User: My target is CutA, a divalent-cation tolerance protein from Actinomycetota, and my binder is a nanobody.

Target: MQVSTATPSKEQAVQLAQSVVKERLAAGAQIIGPVTSVFWHLGEFGTGEEWQLLLKTRAERYPDLEAHLIKHHPWDNPEIAAVPIIAGAEACLRWVSENTQPEA

Starting nanobody: QVQLQESGGGLVQPGGSLRLSCAASGFTISTLTISWVRQAPGEGREWVSSIVKGSITTYYADSVKGRFTIARDNVKNTLYLLMDSLKSDDTAVYYCARSYSRPGYASWGQGTQVTVSS

The predicted pose of the binder on its target:
């Protein structure tokens, strides 16, 4: 799975990304930013900057990853969404599996 | 209604310390993610620190890391920003505000002035 979320600062994105990789909830994390976000928020139209996190994990780890993200996210109601990885290079998929085991 | 009131600002010399308070009313402080945000004269708002609802997870801007500490007192229903090693660049109005789901803040307090000058 590729899982995405976003934070309103780079510092928050880096800290959250490190936490999920250190806990082996994701094999790796990429941070993209700043990106322009356009949205409705609490009934108001807005534009702002955010940093997107792209996480790679196994489907079996997703519930634990989601729980960790919700617990530690700098927003109360964060965007967290996953898409399946339907194909990939064998060594890449093995790297994801090997680095998302609950214990080393 | 969710209400936040900042206090504890003042005039200090460089290298000094202050503790800001953010008193919550109309809700329990631990149920919302709250941020400190500051605005210097003629500048935009700058995020300083956040504490996550229901946990001990905290975040700091690089400009204040190691000098500022955010803390929550659930008994007093109050959030604190402990500021050490203050610099002239820390001069600003400090606000606490709710962080919800997008870049932006809600339920702003009125702010408290911090002035660091010799």
């Amino acid at each position: 799975m590729q899982v995405s979320t976003a934070t309103p600062s780079k510092e928050q994105a880096v800290q959250l990304a490190q936490s999920v990789v250190k806990e082996r909830l994701a094999a790796g994390a990429q941070i993209i930013g700043p990106v322009t976000s356009v949205f409705w928020h609490l009934g108001e139209f807005g534009t702002g900057e955010e940093w997107q996190l792209l996480l790679k994990t196994r489907a079996e780890r997703y519930p634990d990853l989601e729980a960790h993200l919700i617990k530690h996210h700098p927003w109360d109601n964060p965007e967290i969404a996953a898409v399946p990885i339907i194909a990939g290079a064998e060594a890449c998929l093995r790297w994801v599996s090997e680095n998302t085991q609950p214990e080393a | 209604q969710v209400q936040l009131q900042e206090s504890g600002g003042g005039l200090v010399q460089p290298g000094g310390s202050l503790r800001l308070s953010c008193a919550a009313s109309g809700f329990t402080i631990s149920t919302l993610t709250i941020s400190w945000v500051r605005q210097a004269p003629g500048e935009g708002r700058e995020w300083v620190s956040s504490i996550v609802k229901g946990s001990i997870t905290t975040y700091y801007a690089d400009s204040v890391k190691g000098r500022f500490t955010i803390a929550r007192d659930n008994v007093k229903n109050t959030l604190y920003l402990l500021m050490d090693s203050l610099k002239s660049d820390d001069t600003a109005v400090y606000y606490c505000a709710r962080s919800y789901s997008r870049p932006g803040y809600a339920s702003w307090g009125q702010g408290t002035q911090v002035t660091v000058s010799s």

Where is the site?

Model: It spans the target's His73 to Asn77 loop, helical residues including Gln12, Gln15 and His72, and strand residues including Phe39, His41 and Glu50. Numbering is sequential along each chain, without an antibody scheme. All structures and binding effects here are computed predictions, not laboratory measurements.

User: With the start as the reference, take Ser55 to Val, Thr58 to Arg and Pro103 to Trp. Ser55 grazes target Lys71, Thr58's backbone bonds to Gln15, and Pro103 in CDR3 rests against Phe39, Gly48 to Glu50, and Trp75. Does this mutant retain less affinity?

Model: Yes, it is predicted to retain less. Val55 contacts Lys71 and Arg58 keeps the backbone bond. Trp103 keeps Phe39 but otherwise shifts to target His41 and Glu44 through Gly46, perhaps being too large for proline's niche.

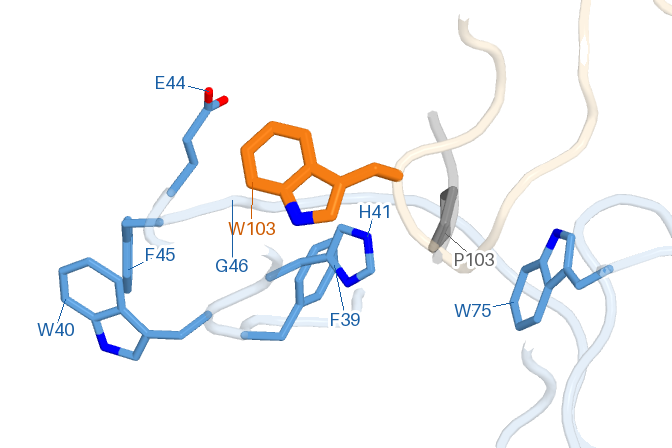
Pro103 to Trp, with the old side chain gray, the new one orange, and target residues including Phe39 and His41 blue. Throughout, dashed lines are the polar contacts of just the one model drawn; some don't hold up in repeat predictions, and the text doesn't count them.

User: Next come Thr31 to Ser, Lys53 to Arg and Ile56 to Gly. Only Lys53, in CDR2, has a steady partner, touching target Asp76 and bonding to its backbone. Does recognition improve?

Model: Yes, predicted recognition improves, and this becomes the reference. Arg53 adds a salt bridge to Asp76, Ser31 brushes that residue, and binder Ser55 now bonds to Lys71's backbone. The new charge pairing plausibly helps, although binder Arg98 loses its own Asp76 bridge and no substitution is isolated.

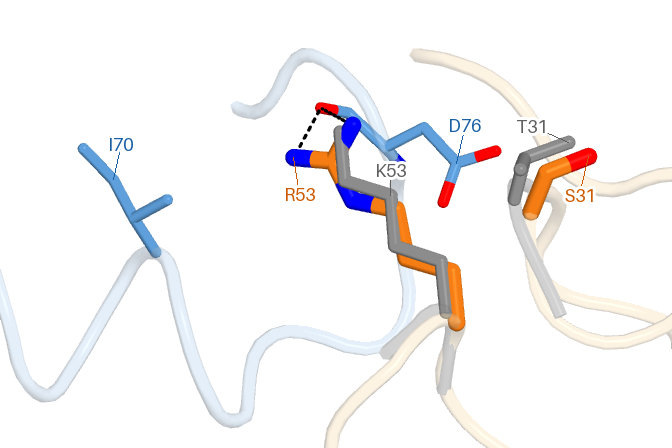
Lys53 to Arg and Thr31 to Ser, with target Ile70 and Asp76.

User: In CDR3, Ser99 skims the target loop, while Tyr100 contacts His41 and Leu42 and pairs its backbone with Asp76 and Asn77. Are Ser99 to Phe and Tyr100 to Pro tolerated without loss of affinity?

Model: No, much of the predicted affinity is lost. Phe99 reaches target Pro8 and Trp75 and pairs with Asp76, but Pro100 keeps only His41 and the Asn77 bond. Proline lacks both an aromatic ring and an amide hydrogen, which may matter here.

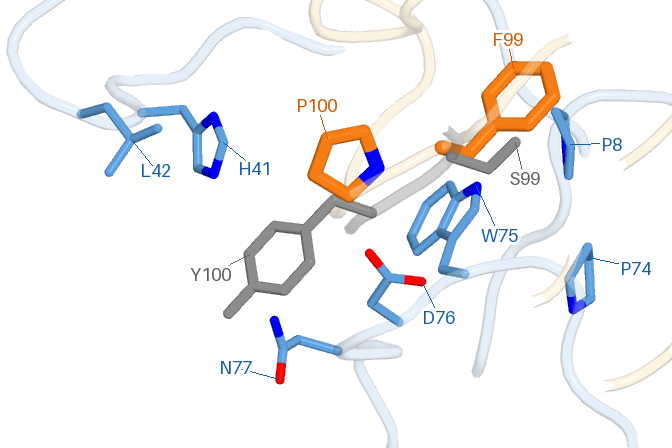
Tyr100 to Pro and Ser99 to Phe, with target His41, Trp75, Asp76 and Asn77.

User: Consider Leu32 to Ile, Ser55 to Thr and Ser99 to Ala. Leu32 and Ser99 lightly touch target Asp76, and Ser55 bonds to Lys71. Does this mutant hold less affinity?

Model: Yes, far less in the prediction. Thr55 touches Lys71 without the hydrogen bond, while Ile32 and Ala99 engage Asp76 more closely. These contacts do not explain so large a drop.

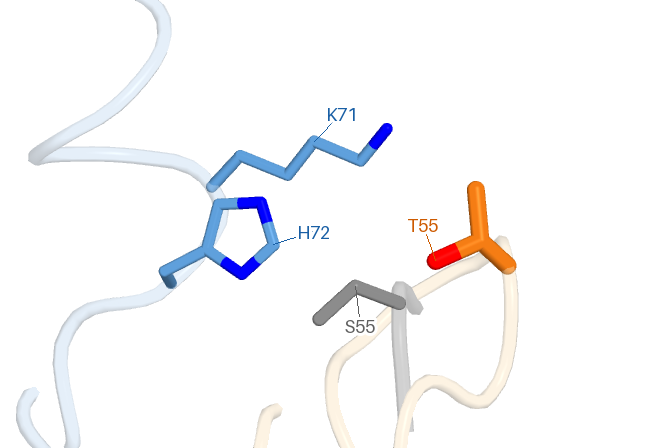
Ser55 to Thr, with target Lys71 and His72.

User: Thr33 in CDR1 touches target Pro74 and hydrogen-bonds to Asp76, which Arg98 grazes and Tyr100 pairs with. Do Thr33 to Ser, Arg98 to Pro and Tyr100 to Pro improve recognition?

Model: No, modelled recognition worsens. Ser33 barely reaches the loop, Pro98 has no steady partner, and Pro100 only bonds to target Trp75. The prolines probably disturb how CDR3 lines up with the loop.

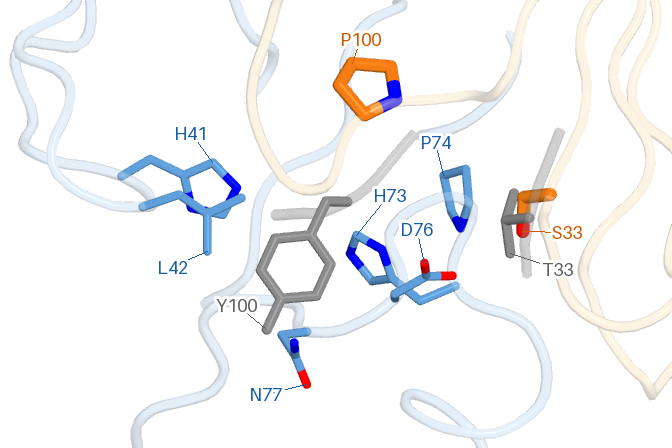
Tyr100 to Pro and Thr33 to Ser, with target His41, Pro74 and Asp76.

User: Val52 lies against target His72 and His73, Thr58 bonds to Gln15, and Pro103 sits by Phe39. Are Val52 to Ile, Thr58 to His and Pro103 to Val tolerated?

Model: No, computed affinity falls. Ile52 adds target Pro74, His58 keeps the backbone bond, and Val103 touches only His41. Binder Thr33 loses its hold on Pro74 and Asp76, suggesting that added bulk displaces it.

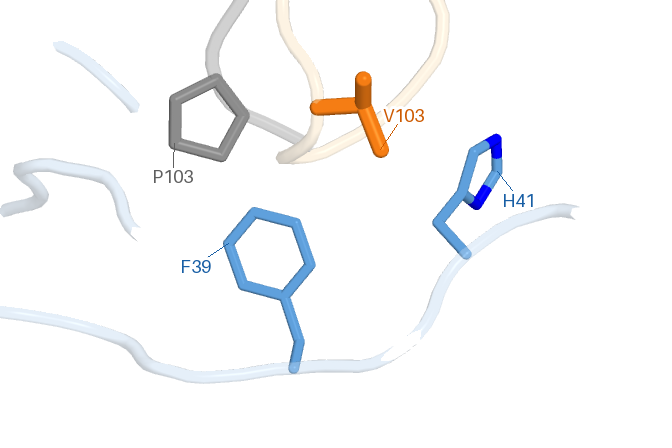
Pro103 to Val near target Phe39 and His41, with the old binder laid onto the new pose.

User: Now take Thr33 to Lys, Thr58 to Ser and Arg102 to Ile. The threonines bond to target Asp76 and Gln15, and Arg102 forms salt bridges with Glu50 and Glu79. Is less affinity retained?

Model: Yes, far less is expected, and no reliable pose emerges. Removing the positive charge between two glutamates is one possible cause, and crowding at binder position 33 is another.

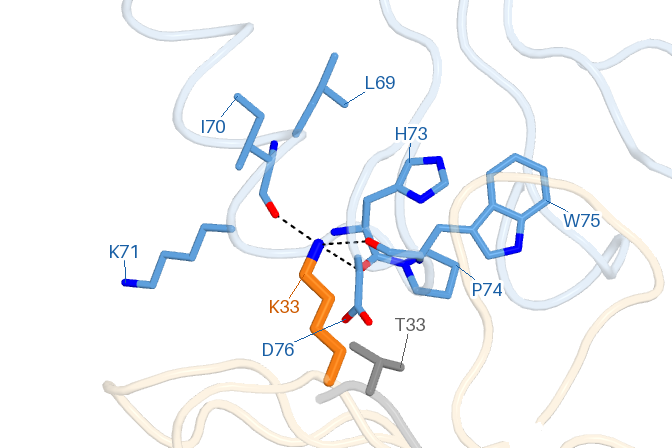
Thr33 to Lys, with target His73, Pro74 and Asp76.

User: What about Thr33 to Ser, Ser55 to Thr and Pro103 to Ala, where the old residues meet target Asp76, Lys71 and the Phe39 patch respectively? Is recognition better?

Model: Yes, it is predicted to improve, making this the reference. Ser33 keeps the Asp76 bonds, Thr55 keeps the Lys71 bond and adds His72, and Ala103 touches His41. Binder Ser99 and Ser101 gain backbone bonds to Asp76 and Trp75, so a small residue at 103 may let CDR3 settle. Ser33 and Thr55 also occur in poorer mutants, so context seems to matter.

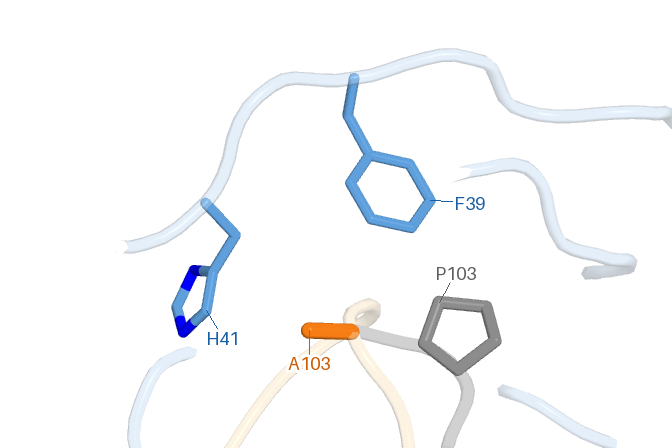
Pro103 to Ala near target Phe39 and His41, with the old binder laid onto the new pose.

User: Ser33, Arg53 and Ser99 all bond to target Asp76. Are Ser33 to His, Arg53 to Asn and Ser99 to Trp tolerated?

Model: No, predicted affinity drops sharply, leaving no trustworthy pose. The rings may crowd the loop just as Asp76 loses its positive partner.

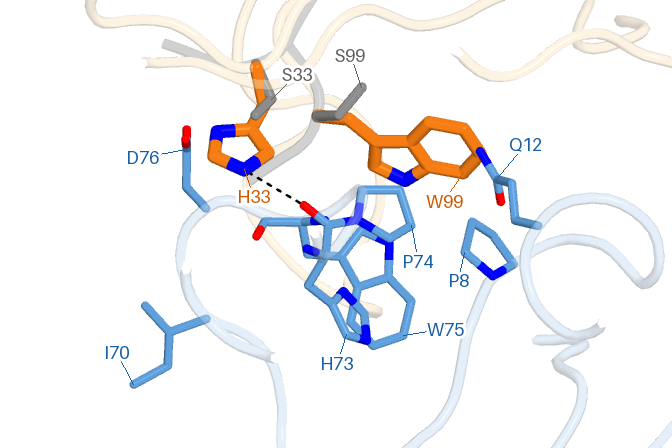
Ser33 to His and Ser99 to Trp, with target Pro74, Trp75 and Asp76.

User: Neither Gly54 in CDR2 nor Ala106 in CDR3 steadily touches the target. Do Gly54 to Asn and Ala106 to Ser leave less affinity?

Model: No, the mutant is predicted to hold more and becomes the reference. Neither new residue has a steady target partner, so contacts do not explain the gain.

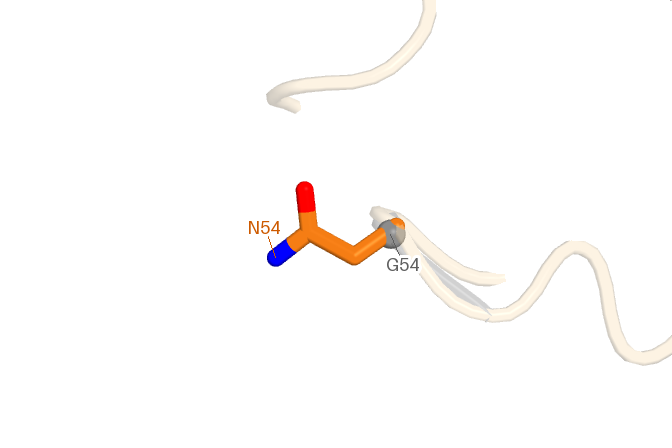
Gly54 to Asn, with no target residue near enough to draw.

User: Ser50 bonds to target Gln12, Tyr100 lines the loop, and Arg102 bridges Glu50 and Glu79. Do Ser50 to Tyr, Tyr100 to Thr and Arg102 to Lys confer better recognition?

Model: No, computed recognition is far worse, and the binder cannot be placed with confidence. Lysine keeps the charge but may not span both glutamates as arginine's broad guanidinium does. Either other substitution could also be responsible.

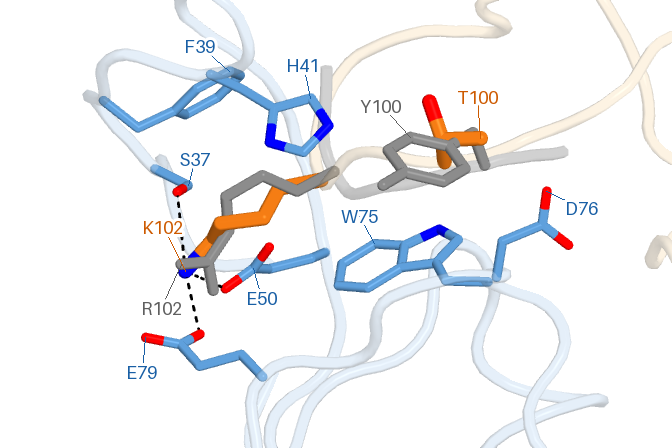
Arg102 to Lys and Tyr100 to Thr, with target Phe39, Glu50 and Glu79.

User: Ser33 and Arg53 hold target Asp76, and Thr55 holds Lys71. Does affinity survive Ser33 to Lys, Arg53 to Ser and Thr55 to Lys?

Model: No, the modelled loss is large. Lys33 bonds instead to the target backbone at Ile70, His73 and Trp75, and Ser53 moves to Lys71. Abandoning Asp76 probably hurts, as may repulsion between binder Lys55 and target Lys71.

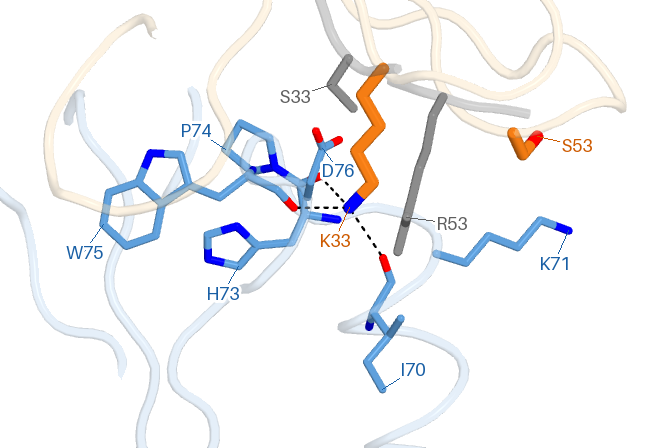
Ser33 to Lys and Arg53 to Ser, with target Ile70, Lys71 and Asp76.

User: Arg53 pairs with target Asp76, and Arg102 with Glu50 and Glu79. Does a mutant with Arg53 to Asn and Arg102 to Gln retain less affinity?

Model: Yes, much less is predicted. Asn53 hydrogen-bonds to Asp76, and Gln102 to target Ser37 and Trp75, but the salt bridges vanish. Neutral hydrogen bonds seem a poor replacement for charge on this acidic surface.

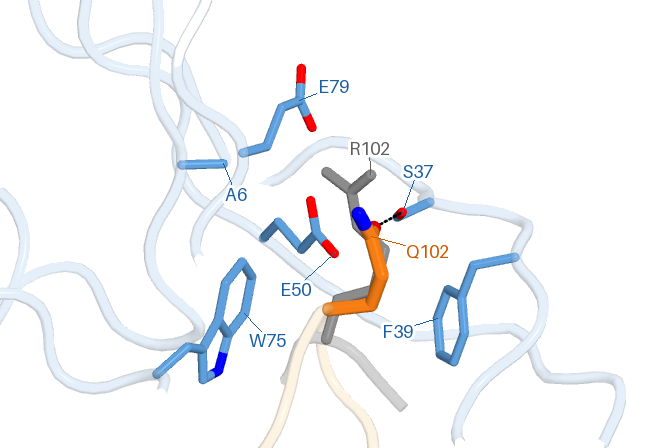
Arg102 to Gln, with target Ser37, Glu50, Trp75 and Glu79.

User: Ser33 bonds to target Asp76, Tyr59 nestles among Gln12, Gln15 and Pro74 while bonding to His72, and Ser101 bonds to His41. Do Ser33 to Tyr, Tyr59 to Ile and Ser101 to Leu improve recognition?

Model: No, predicted recognition worsens greatly, with no dependable pose. Isoleucine and leucine cannot make side-chain hydrogen bonds, and tyrosine may be too large at 33.

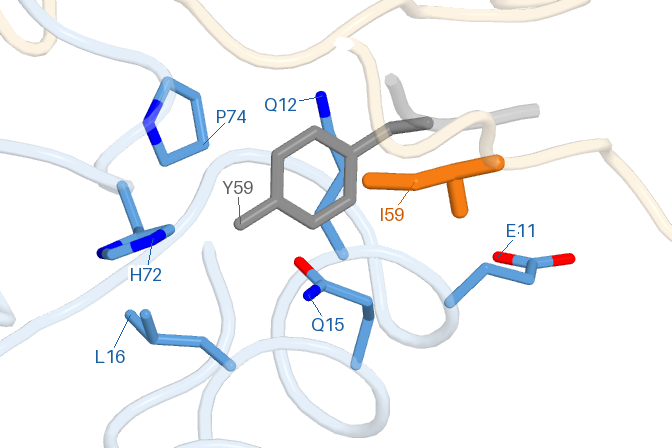
Tyr59 to Ile, with target Gln12, Gln15, His72 and Pro74.

User: Val52 touches target His72 and His73, Arg53 bridges to Asp76, and Ala103 meets His41. Are Val52 to Ile, Arg53 to Lys and Ala103 to Leu tolerated?

Model: No, expected affinity falls steeply. Ile52 shifts to target Pro74, Lys53 keeps the bridge but loses the backbone bond, and Leu103 adds Phe39 and Glu44. Binder Tyr100 loses His41 and its Asn77 bond, so extra bulk may pry CDR3 out of place.

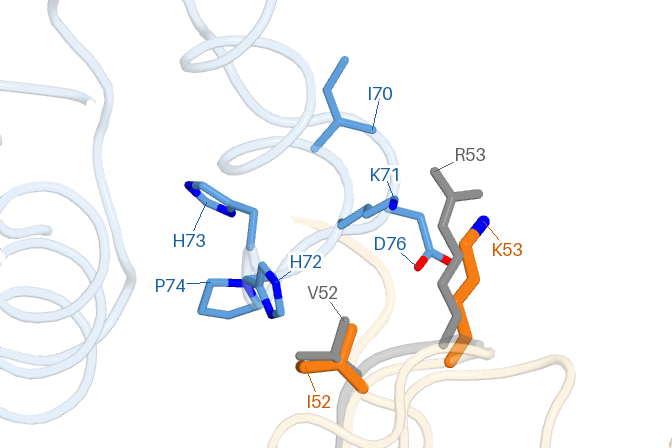
Val52 to Ile and Arg53 to Lys, with target His72, Pro74 and Asp76.

User: Leu32 grazes target Asp76, Ser33 bonds to it, and Thr55 bonds to Lys71. Do Leu32 to Asp, Ser33 to Gly and Thr55 to Ile leave less affinity?

Model: Yes, far less by prediction. Asp32 puts a negative charge beside Asp76, Gly33 keeps only its backbone bond, and Ile55 touches Lys71 without bonding. Repulsion and the missing hydroxyls are likely contributors.

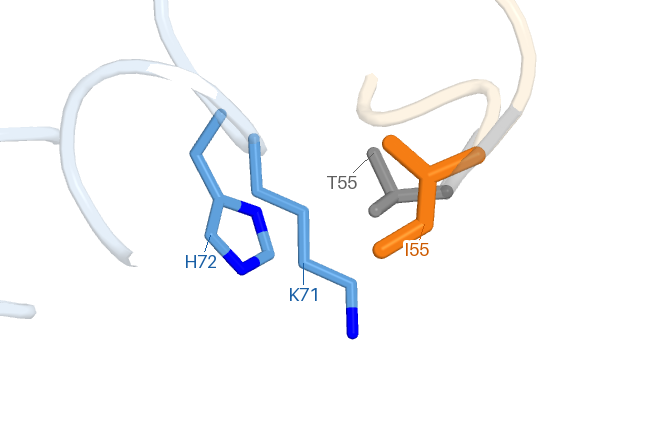
Thr55 to Ile, with target Lys71 and His72.

User: Ser99 and Tyr100 pair with the target loop's backbone, and Arg102 lies against Phe39 and Trp75 while bridging the glutamates. Do Ser99 to Gly, Tyr100 to Val and Arg102 to Asn improve recognition?

Model: No, modelled recognition is far poorer, and the pose is uncertain. CDR3 plausibly suffers from added flexibility and the loss of both a ring and a charge.

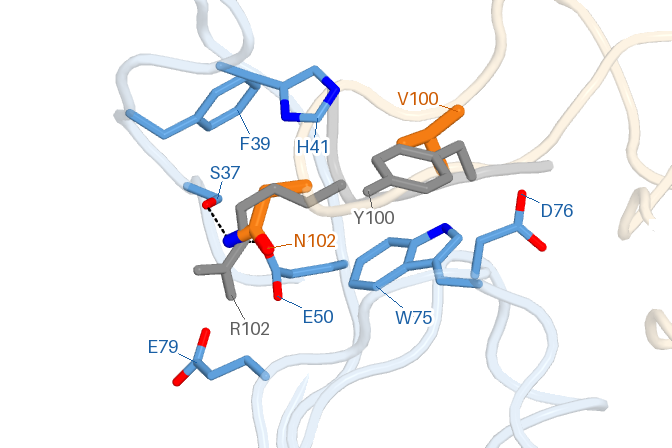
Arg102 to Asn and Tyr100 to Val, with target Phe39, Glu50, Asp76 and Glu79.

User: Which design is best overall?

Model: The current reference, which is predicted to bind far better than the start. It carries Thr31 to Ser, Thr33 to Ser, Lys53 to Arg, Gly54 to Asn, Ser55 to Thr, Ile56 to Gly, Pro103 to Ala and Ala106 to Ser.

Final nanobody: QVQLQESGGGLVQPGGSLRLSCAASGFTISSLSISWVRQAPGEGREWVSSIVRNTGTTYYADSVKGRFTIARDNVKNTLYLLMDSLKSDDTAVYYCARSYSRAGYSSWGQGTQVTVSS

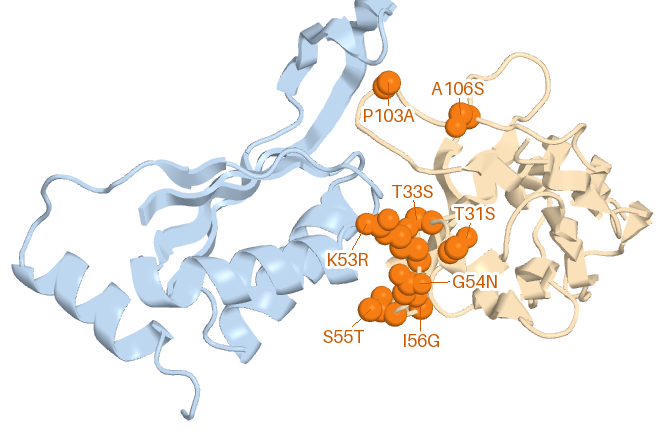
The final complex, with the target pale blue, the binder pale orange and the changed side chains as orange spheres.

User: What does this target want from a binder?

Model: The predictions favor surrounding target Asp76 with a small hydroxyl side chain at binder position 33, arginine at 53, and backbone bonds from Ser99 and Tyr100. They also favor arginine at 102 between target Glu50 and Glu79, a hydroxyl at 55 for Lys71's backbone, and compact residues at 52 and 103. Binder Trp47 and Tyr59 cover the helix around target Gln12, and Ser101 bonds to His41.

They disfavor bulk at binder positions 33, 99 and 103, proline at 100, neutral replacements for the two arginines, and like charges beside target Asp76 or Lys71. Because the substitutions come in groups, each single-position preference remains an inference.